Q: The target is ABC-three component system middle component 6 from Leptospira meyeri: MIMPSKVIKPKDSLVNIGHSIIQILITESRSIDELLEILQNGSLSIDLEKLYLTLNFLFQIDLIEIEDETQKIILKQPQI
The starting design is an antibody Fv: VH: EVQLVESGGGLVQPGGSLRLSCAASGFTFSSNYMSWVRQAPGKGLEWVSVIYNGGSTNYADSVKGRFTISRHNSKNTLYLQMNSLRAEDTAVYYCARGSYPMGVWGQGTTVTVSS VL: DIVMTQSPSFLSASVGDRVTITCRASQGEGESFVAWYQQKPGKAPKLLIYANDFLASGVPSRFSGSGSGTEFTLTISSLQPEDFATYYCQQVGLGSPATFGQGTKLEIK

A model of the two together, with the target as the first chain:
């Protein structure tokens, strides 16, 4: 009678999670633990594994770096 | 002020070689990915190559095996060695900081491959 | 191999017009960020938008980006004389090389 709805998970994609991370970092650098907490308090279904995969993607495309002394993640905002 | 300045373009015959240089200033060169992008006359942008800050590289299929990207971090200089040049390699060659997005660009150097 | 197709290839518009340029990926993987660049004749490209909808520093707020999946859009809300240029999208995805669209030339009507 009721058809199962198609599960669309744009919020679970690495790009969508990455977009949310950029939004957090544009205002302030964050540790990995802080990022996970903020994302989980939002509406994202995310675990540490998916967070690491997303951070690795952002790192590979040169959007983020890690501050050596604080171990916080910093957005590398493009300069014009 | 952040600057990228390309040099080394010129006229070369098919099958020839050229080496392009890109002098960088105003930022920590060794901490940044660097790219080459080319633009044939009247055409769009074509990504050519990237070198990561750890030294690994990637190339467009059209240039793989013929072009070699490299960097000299202490000289703040990016290079593109172009071998076995073809007419379709004729373009303005830009160096750019980053792979995505590319926020800083040089003004380009022109390579013409013609008999 | 992901091909980015821009539409339209040419656009004629007047100062004050709202302009929309579309960039479409050949495959719908849903794992792409898109950037937009402006290029004037004889000049290097200039970054406008990154990560689909983030405005690059110093870019006027009349520029905006949107889209996800396979379709991405650059909008200029009120066209100014200095906006007549060629616009390029660039995509990057997991495991794919960065690629550019073929460009959209925006001309004065």
């Amino acid at each position: 009678m009721i058809m199962p709805s198609k599960v669309i998970k744009p919020k679970d994609s690495l790009v969508n999670i990455g977009h949310s991370i950029i939004q957090i970092l544009i205002t302030e650098s964050r540790s990995i633990d802080e990022l996970l907490e903020i994302l989980q308090n939002g509406s994202l279904s995310i675990d540490l594994e998916k967070l690491y995969l997303t951070l690795n993607f952002l790192f590979q495309i040169d959007l983020i770096e890690i501050e050596d002394e604080t171990q916080k993640i910093i957005l590398k905002q493009p300069q014009i | 002020e952040v600057q990228l300045v390309e040099s080394g373009g010129g006229l070369v015959q098919p099958g020839g070689s050229l080496r392009l240089s890109c002098a960088a200033s105003g930022f920590t060169f060794s901490s940044n990915y660097m790219s080459w992008v080319r633009q044939a006359p009247g055409k769009g942008l074509e990504w050519v190559s990237v070198i990561y800050n750890g030294g690994s590289t990637n190339y467009a299929d059209s240039v793989k095996g013929r072009f070699t990207i490299s960097r000299h971090n202490s000289k703040n200089t990016l290079y593109l060695q172009m071998n076995s040049l073809r007419a379709e390699d004729t373009a303005v060659y830009y160096c750019a900081r980053g792979s995505y997005p590319m926020g800083v660009w040089g003004q380009g150097t022109t390579v013409t491959v013609s008999s | 191999d992901i091909v980015m197709t821009q539409s339209p290839s040419f656009l004629s518009a007047s100062v004050g017009d709202r302009v929309t340029i579309t960039c479409r990926a050949s495959q719908g993987e849903g794992e792409s960020f898109v950037a937009w660049y402006q290029q004037k004749p004889g000049k290097a490209p200039k970054l406008l938008i990154y990560a689909n909808d983030f405005l690059a520093s110093g870019v006027p707020s009349r520029f905006s980006g949107s889209g996800s999946g396979t379709e991405f859009t650059l909008t200029i809300s009120s066209l100014q004389p200095e906006d007549f240029a060629t616009y390029y999208c660039q995509q990057v995805g997991l495991g794919s090389p960065a690629t550019f669209g073929q460009g959209t030339k925006l001309e004065i009507k």
How does it sit on the target?

A: Every structure and outcome here is predicted by computation, and none is measured. Numbering runs sequentially along each chain. Light-chain F33 lies against a largely hydrophobic helical surface, formed by target V15, G18, H19, I22, F57, L58, I61 and L63. Light-chain D53 and F54 meet target H19, while the light-chain framework touches target P78 and I80. The heavy-chain loops mainly cover target F59 through L63.

Q: What is your verdict on heavy-chain N53R: a help, a hindrance, or neither for binding?

A: Neither, by prediction. This CDR-H2 asparagine has no stable contact. Arginine reaches target F59 and forms a salt bridge with target D62, but also approaches the positive target K76, which may cancel the benefit. The parent sequence, meaning the best design so far, stays unchanged.

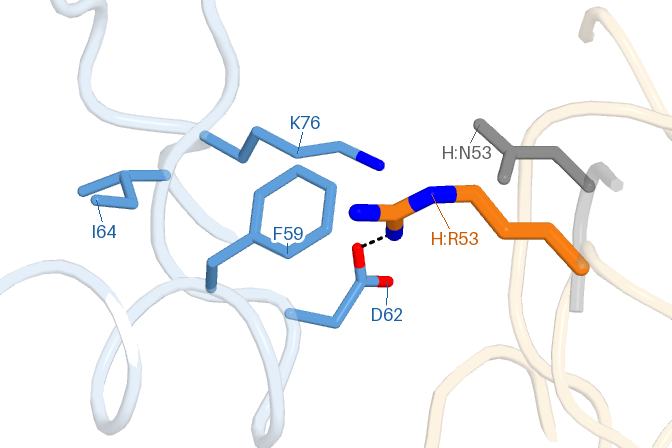
Heavy-chain N53R, with the old side chain gray, the new one orange, and target F59, D62, I64 and K76 blue. Here and below, any dashes link polar atoms that lie close in one sampled model; a bond that most other predictions lack is treated as absent in the text.

Q: Does light-chain G30A leave binding intact?

A: Yes, predicted binding is essentially untouched. The CDR-L1 glycine only grazes target S13 and V15, and alanine makes no lasting contact, so little seems to be at stake. The edit is not kept.

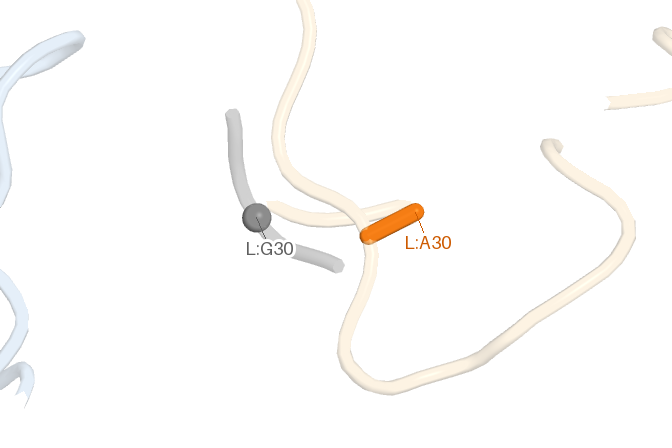
Light-chain G30A, with no target residue near enough to draw.

Q: True or false: the heavy-chain Y100D variant would outperform the parent sequence.

A: False, it is predicted to do far worse. The CDR-H3 tyrosine rests against target I61, whereas with aspartate the antibody cannot be placed reliably. A charge beside that hydrophobic residue, with the acidic target D62 next in sequence, is plausibly costly. Tyrosine stays.

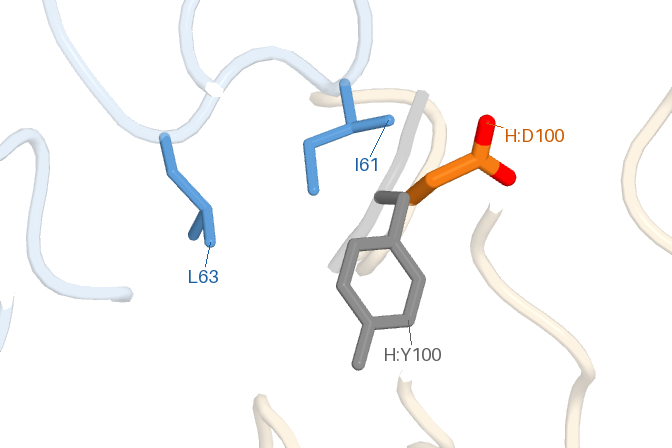
Heavy-chain Y100D beside target I61 and L63.

Q: Does light-chain G93P reduce affinity for the target?

A: Yes, it reduces predicted affinity and is dropped. The CDR-L3 glycine merely brushes target F57, and proline has no consistent contact. That small difference explains little, though proline's restricted backbone may suit the loop poorly.

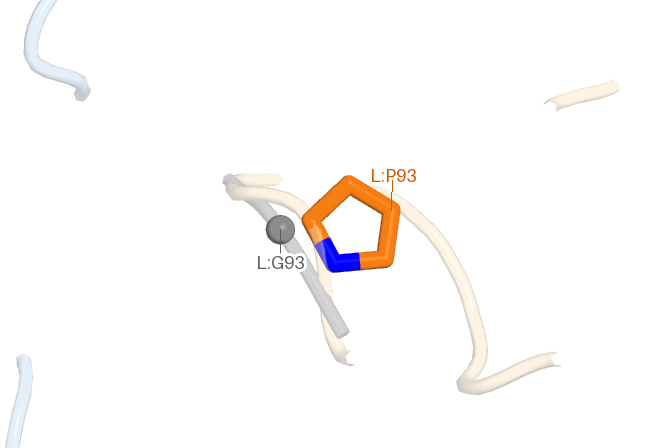
Light-chain G93P, with the old binder overlaid on the new pose and no target residue close enough to show.

Q: Is heavy-chain V104A a help, a hindrance, or neither?

A: Neither, really, in the model. Both side chains at this CDR-H3 position only skim target Q79. Light-chain Y50 gains contact with target L63, without evident benefit, and the parent sequence stands.

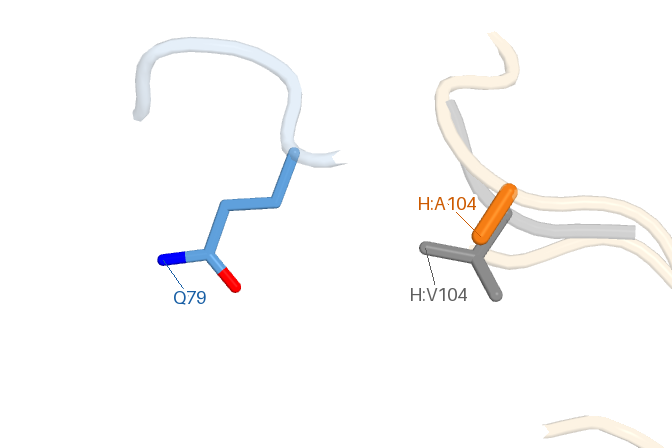
Heavy-chain V104A near target Q79.

Q: Does light-chain Y50R leave binding intact?

A: No, it severely impairs predicted binding and is discarded. This framework tyrosine lies against target P78, and the arginine variant has no dependable pose. Aromatic rings pack well against proline, and a flexible, charged side chain is probably a poor substitute.

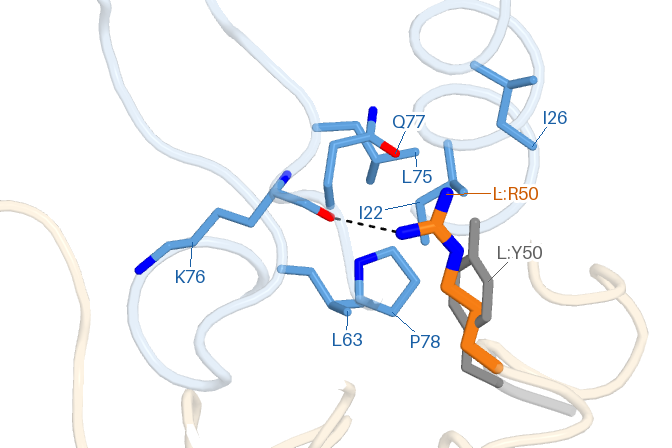
Light-chain Y50R among target residues including I22, I26, L63 and P78.

Q: True or false: the light-chain F54K variant would bind better than the parent sequence.

A: False, it is expected to bind far worse. In CDR-L2, phenylalanine covers target H19, I22, Q23 and I26 along one face of a helix. Lysine yields no trustworthy placement, perhaps because it trades a broad nonpolar ring for a charge. Phenylalanine remains.

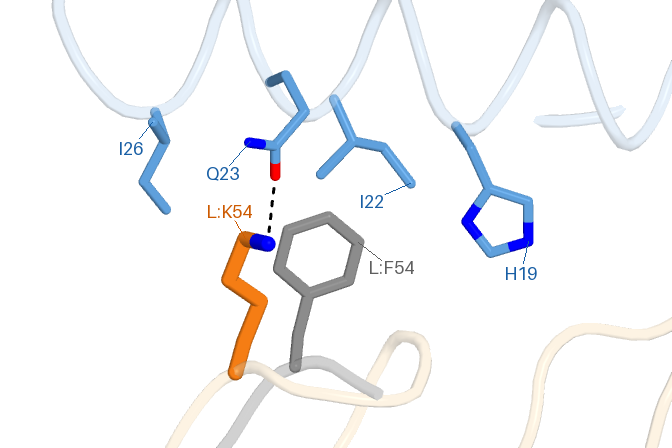
Light-chain F54K facing target H19, I22, Q23 and I26.

Q: Does light-chain F33W reduce affinity?

A: Yes, computed affinity falls, so the edit is left out. Tryptophan keeps most of this CDR-L1 phenylalanine's contacts but loses target H19 and L63, while light-chain V92 loses target I61. Heavy-chain Y33 gains a backbone hydrogen bond to target D62, and light-chain E31 reaches target K11. The larger ring may shift the fit of the whole interface.

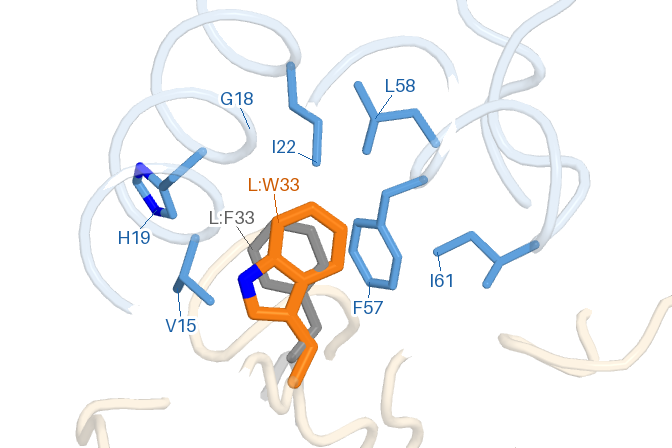
Light-chain F33W against target residues including V15, I22, F57 and I61.

Q: What is your verdict on light-chain S57I?

A: A help to predicted binding. The CDR-L2 serine hardly reaches target P78 and I80. Isoleucine packs against target Q77 and Q79, and its backbone hydrogen-bonds to the backbone of target P78 and I80. Light-chain V59 also gains contact with target I80. A beta-branched side chain favors an extended backbone, which may help it pair with the target's tail. This variant becomes the parent sequence.

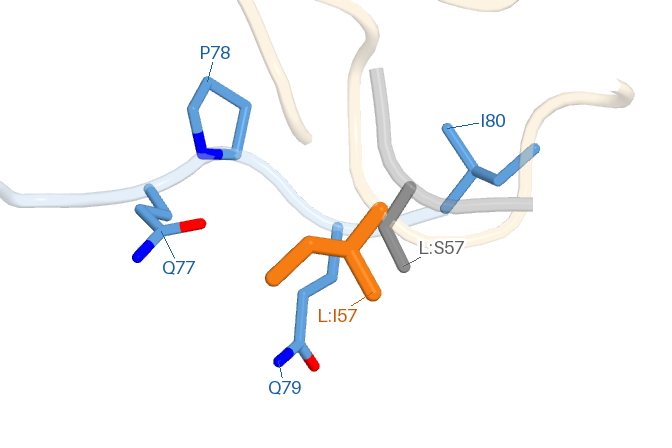
Light-chain S57I alongside target Q77, P78, Q79 and I80.

Q: On this new parent sequence, does heavy-chain N53R leave binding intact?

A: Yes, modelled binding is about the same. Unlike asparagine, arginine again touches target F59, now without the salt bridge or the nearby like charge. Light-chain E31 also picks up target V15. These additions seem to count for little, and the edit is not kept.

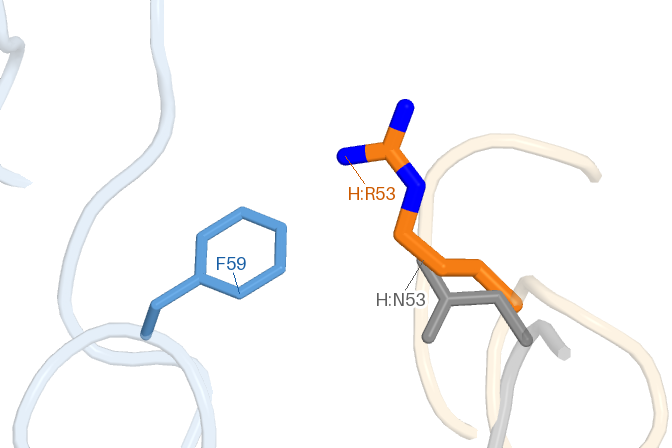
Heavy-chain N53R beside target F59.

Q: True or false: the light-chain F54S variant would outperform the parent sequence.

A: False, it is predicted to underperform and is set aside. Serine loses target H19 and scarcely reaches target I22, Q23 and I26. Together with the lysine result, this suggests that the helix needs a large nonpolar partner.

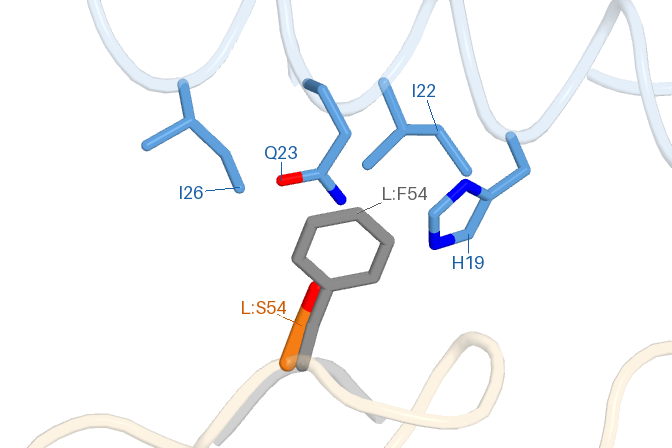
Light-chain F54S opposite target H19, I22, Q23 and I26.

Q: Does heavy-chain Y100G reduce affinity?

A: No, it raises predicted affinity, and the edit joins the parent sequence. Tyrosine's packing against target I61 gives way to faint contact with target I61 and D62, and light-chain L94 loses target L14. Those losses do not explain the gain. Glycine may let the loop settle more comfortably, and the trouble with aspartate probably lies in what it adds, since the ring is dispensable.

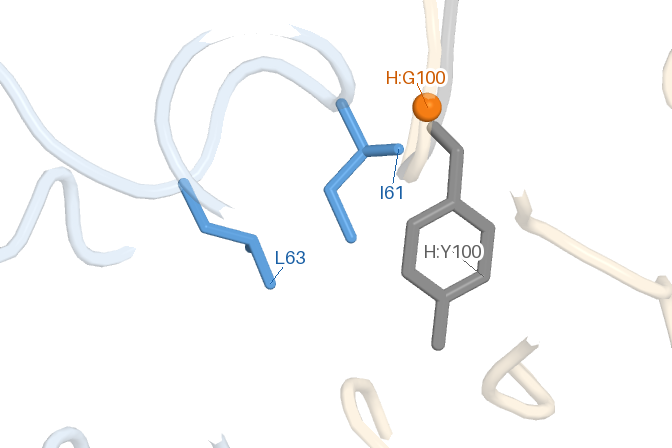
Heavy-chain Y100G next to target I61 and L63.

Q: Is light-chain N52A a help, a hindrance, or neither?

A: A hindrance, by prediction, so asparagine stays. This CDR-L2 residue only brushes target V15. Alanine holds no contact, and light-chain F33 loses target L58. Asparagine might help shape the neighboring loops, but the contacts leave the cause uncertain.

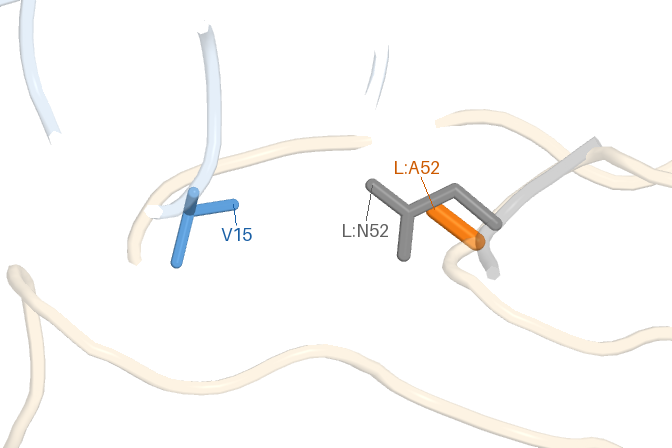
Light-chain N52A near target V15.

Q: Does light-chain G30T leave binding intact?

A: Yes, expected binding is essentially unchanged. Glycine grazes target S13 and V15, and threonine grazes only the latter. As with alanine, this peripheral position seems tolerant, and the edit is not carried forward.

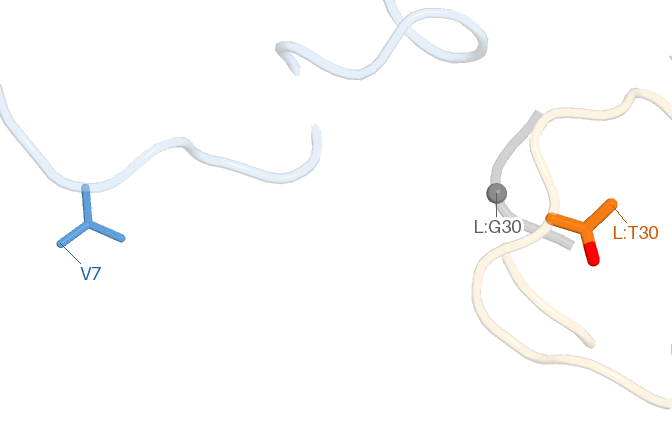
Light-chain G30T with target V7.

Q: True or false: the heavy-chain Y33G variant would outperform the parent sequence.

A: True, it is predicted to bind better, and it becomes the parent sequence. The CDR-H1 tyrosine packs against target D62, whereas glycine hydrogen-bonds to that residue through its backbone. Heavy-chain S31 and N32 gain hydrogen bonds to target K76, and heavy-chain S99 gains one to the backbone of target Q60, although light-chain F33 loses target L58. Removing the ring plausibly lets these polar groups approach.

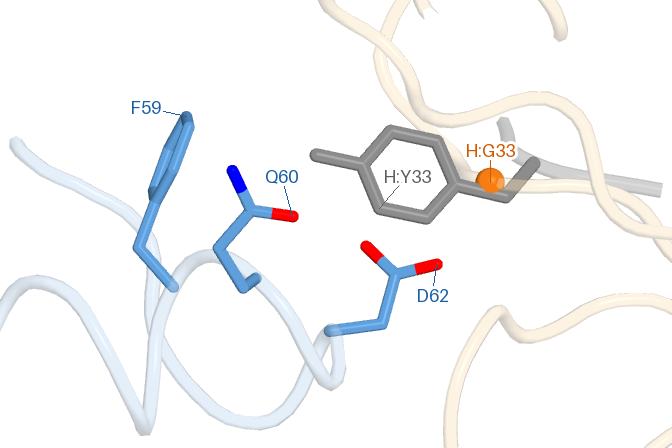
Heavy-chain Y33G beside target F59, Q60 and D62.

Q: Does light-chain F33V reduce affinity?

A: Yes, it reduces modelled affinity and is not adopted. Valine keeps target V15 and F57 but gives up target G18, H19, I22 and I61. Since tryptophan also fares worse, this site appears to select for size and shape as well as hydrophobicity.

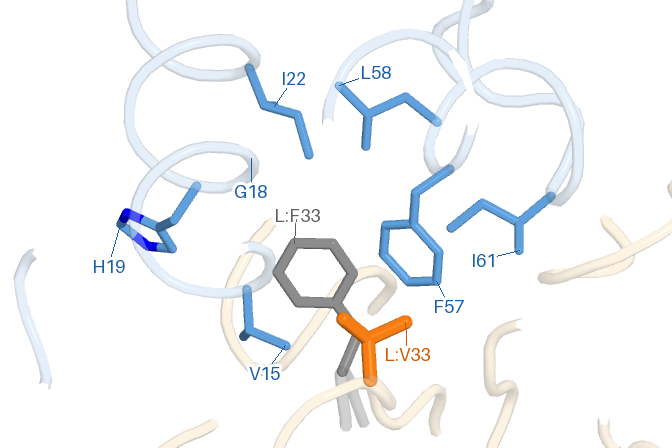
Light-chain F33V with target V15, G18, H19, I22, F57, L58 and I61.

Q: Which design comes out best overall?

A: The one combining light-chain S57I with heavy-chain Y100G and Y33G. It is predicted to bind far better than the starting design, with a confidently modelled interface.
Its sequence is: VH: EVQLVESGGGLVQPGGSLRLSCAASGFTFSSNGMSWVRQAPGKGLEWVSVIYNGGSTNYADSVKGRFTISRHNSKNTLYLQMNSLRAEDTAVYYCARGSGPMGVWGQGTTVTVSS VL: DIVMTQSPSFLSASVGDRVTITCRASQGEGESFVAWYQQKPGKAPKLLIYANDFLAIGVPSRFSGSGSGTEFTLTISSLQPEDFATYYCQQVGLGSPATFGQGTKLEIK

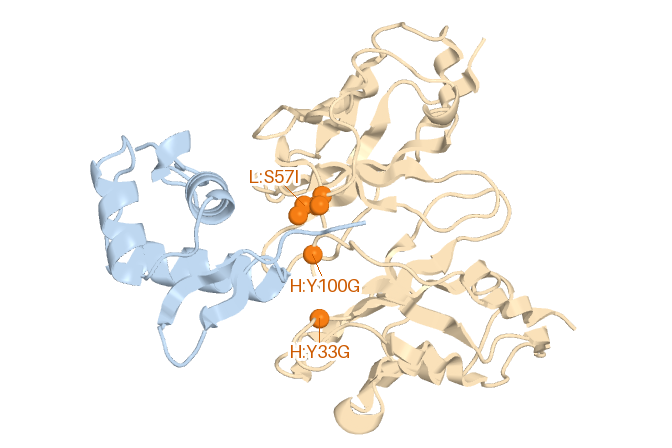
The whole final complex, with the target pale blue, the binder pale orange, and side chains that differ from the start as orange spheres.

Q: What does this target want from a binder?

A: The predictions favor aromatic side chains on the light chain: phenylalanine at 33 for the hydrophobic helical surface, phenylalanine at 54 along target H19 to I26, and tyrosine at 50 against target L63 and P78. They also favor isoleucine at light-chain 57, where side-chain packing accompanies backbone pairing with the target's tail.

On the heavy chain, they favor glycine over tyrosine at 33 and 100, with the loops hydrogen-bonding to target Q60, I61, D62 and K76. In the final design, heavy-chain G100 bonds backbone to backbone with target I61.

The edits tried at light-chain 30 and heavy-chain 53 and 104 make little predicted difference. The ones to avoid are aspartate at heavy-chain 100 and, on the light chain, a positive charge at 50 or 54, serine at 54, tryptophan or valine at 33, alanine at 52 and proline at 93.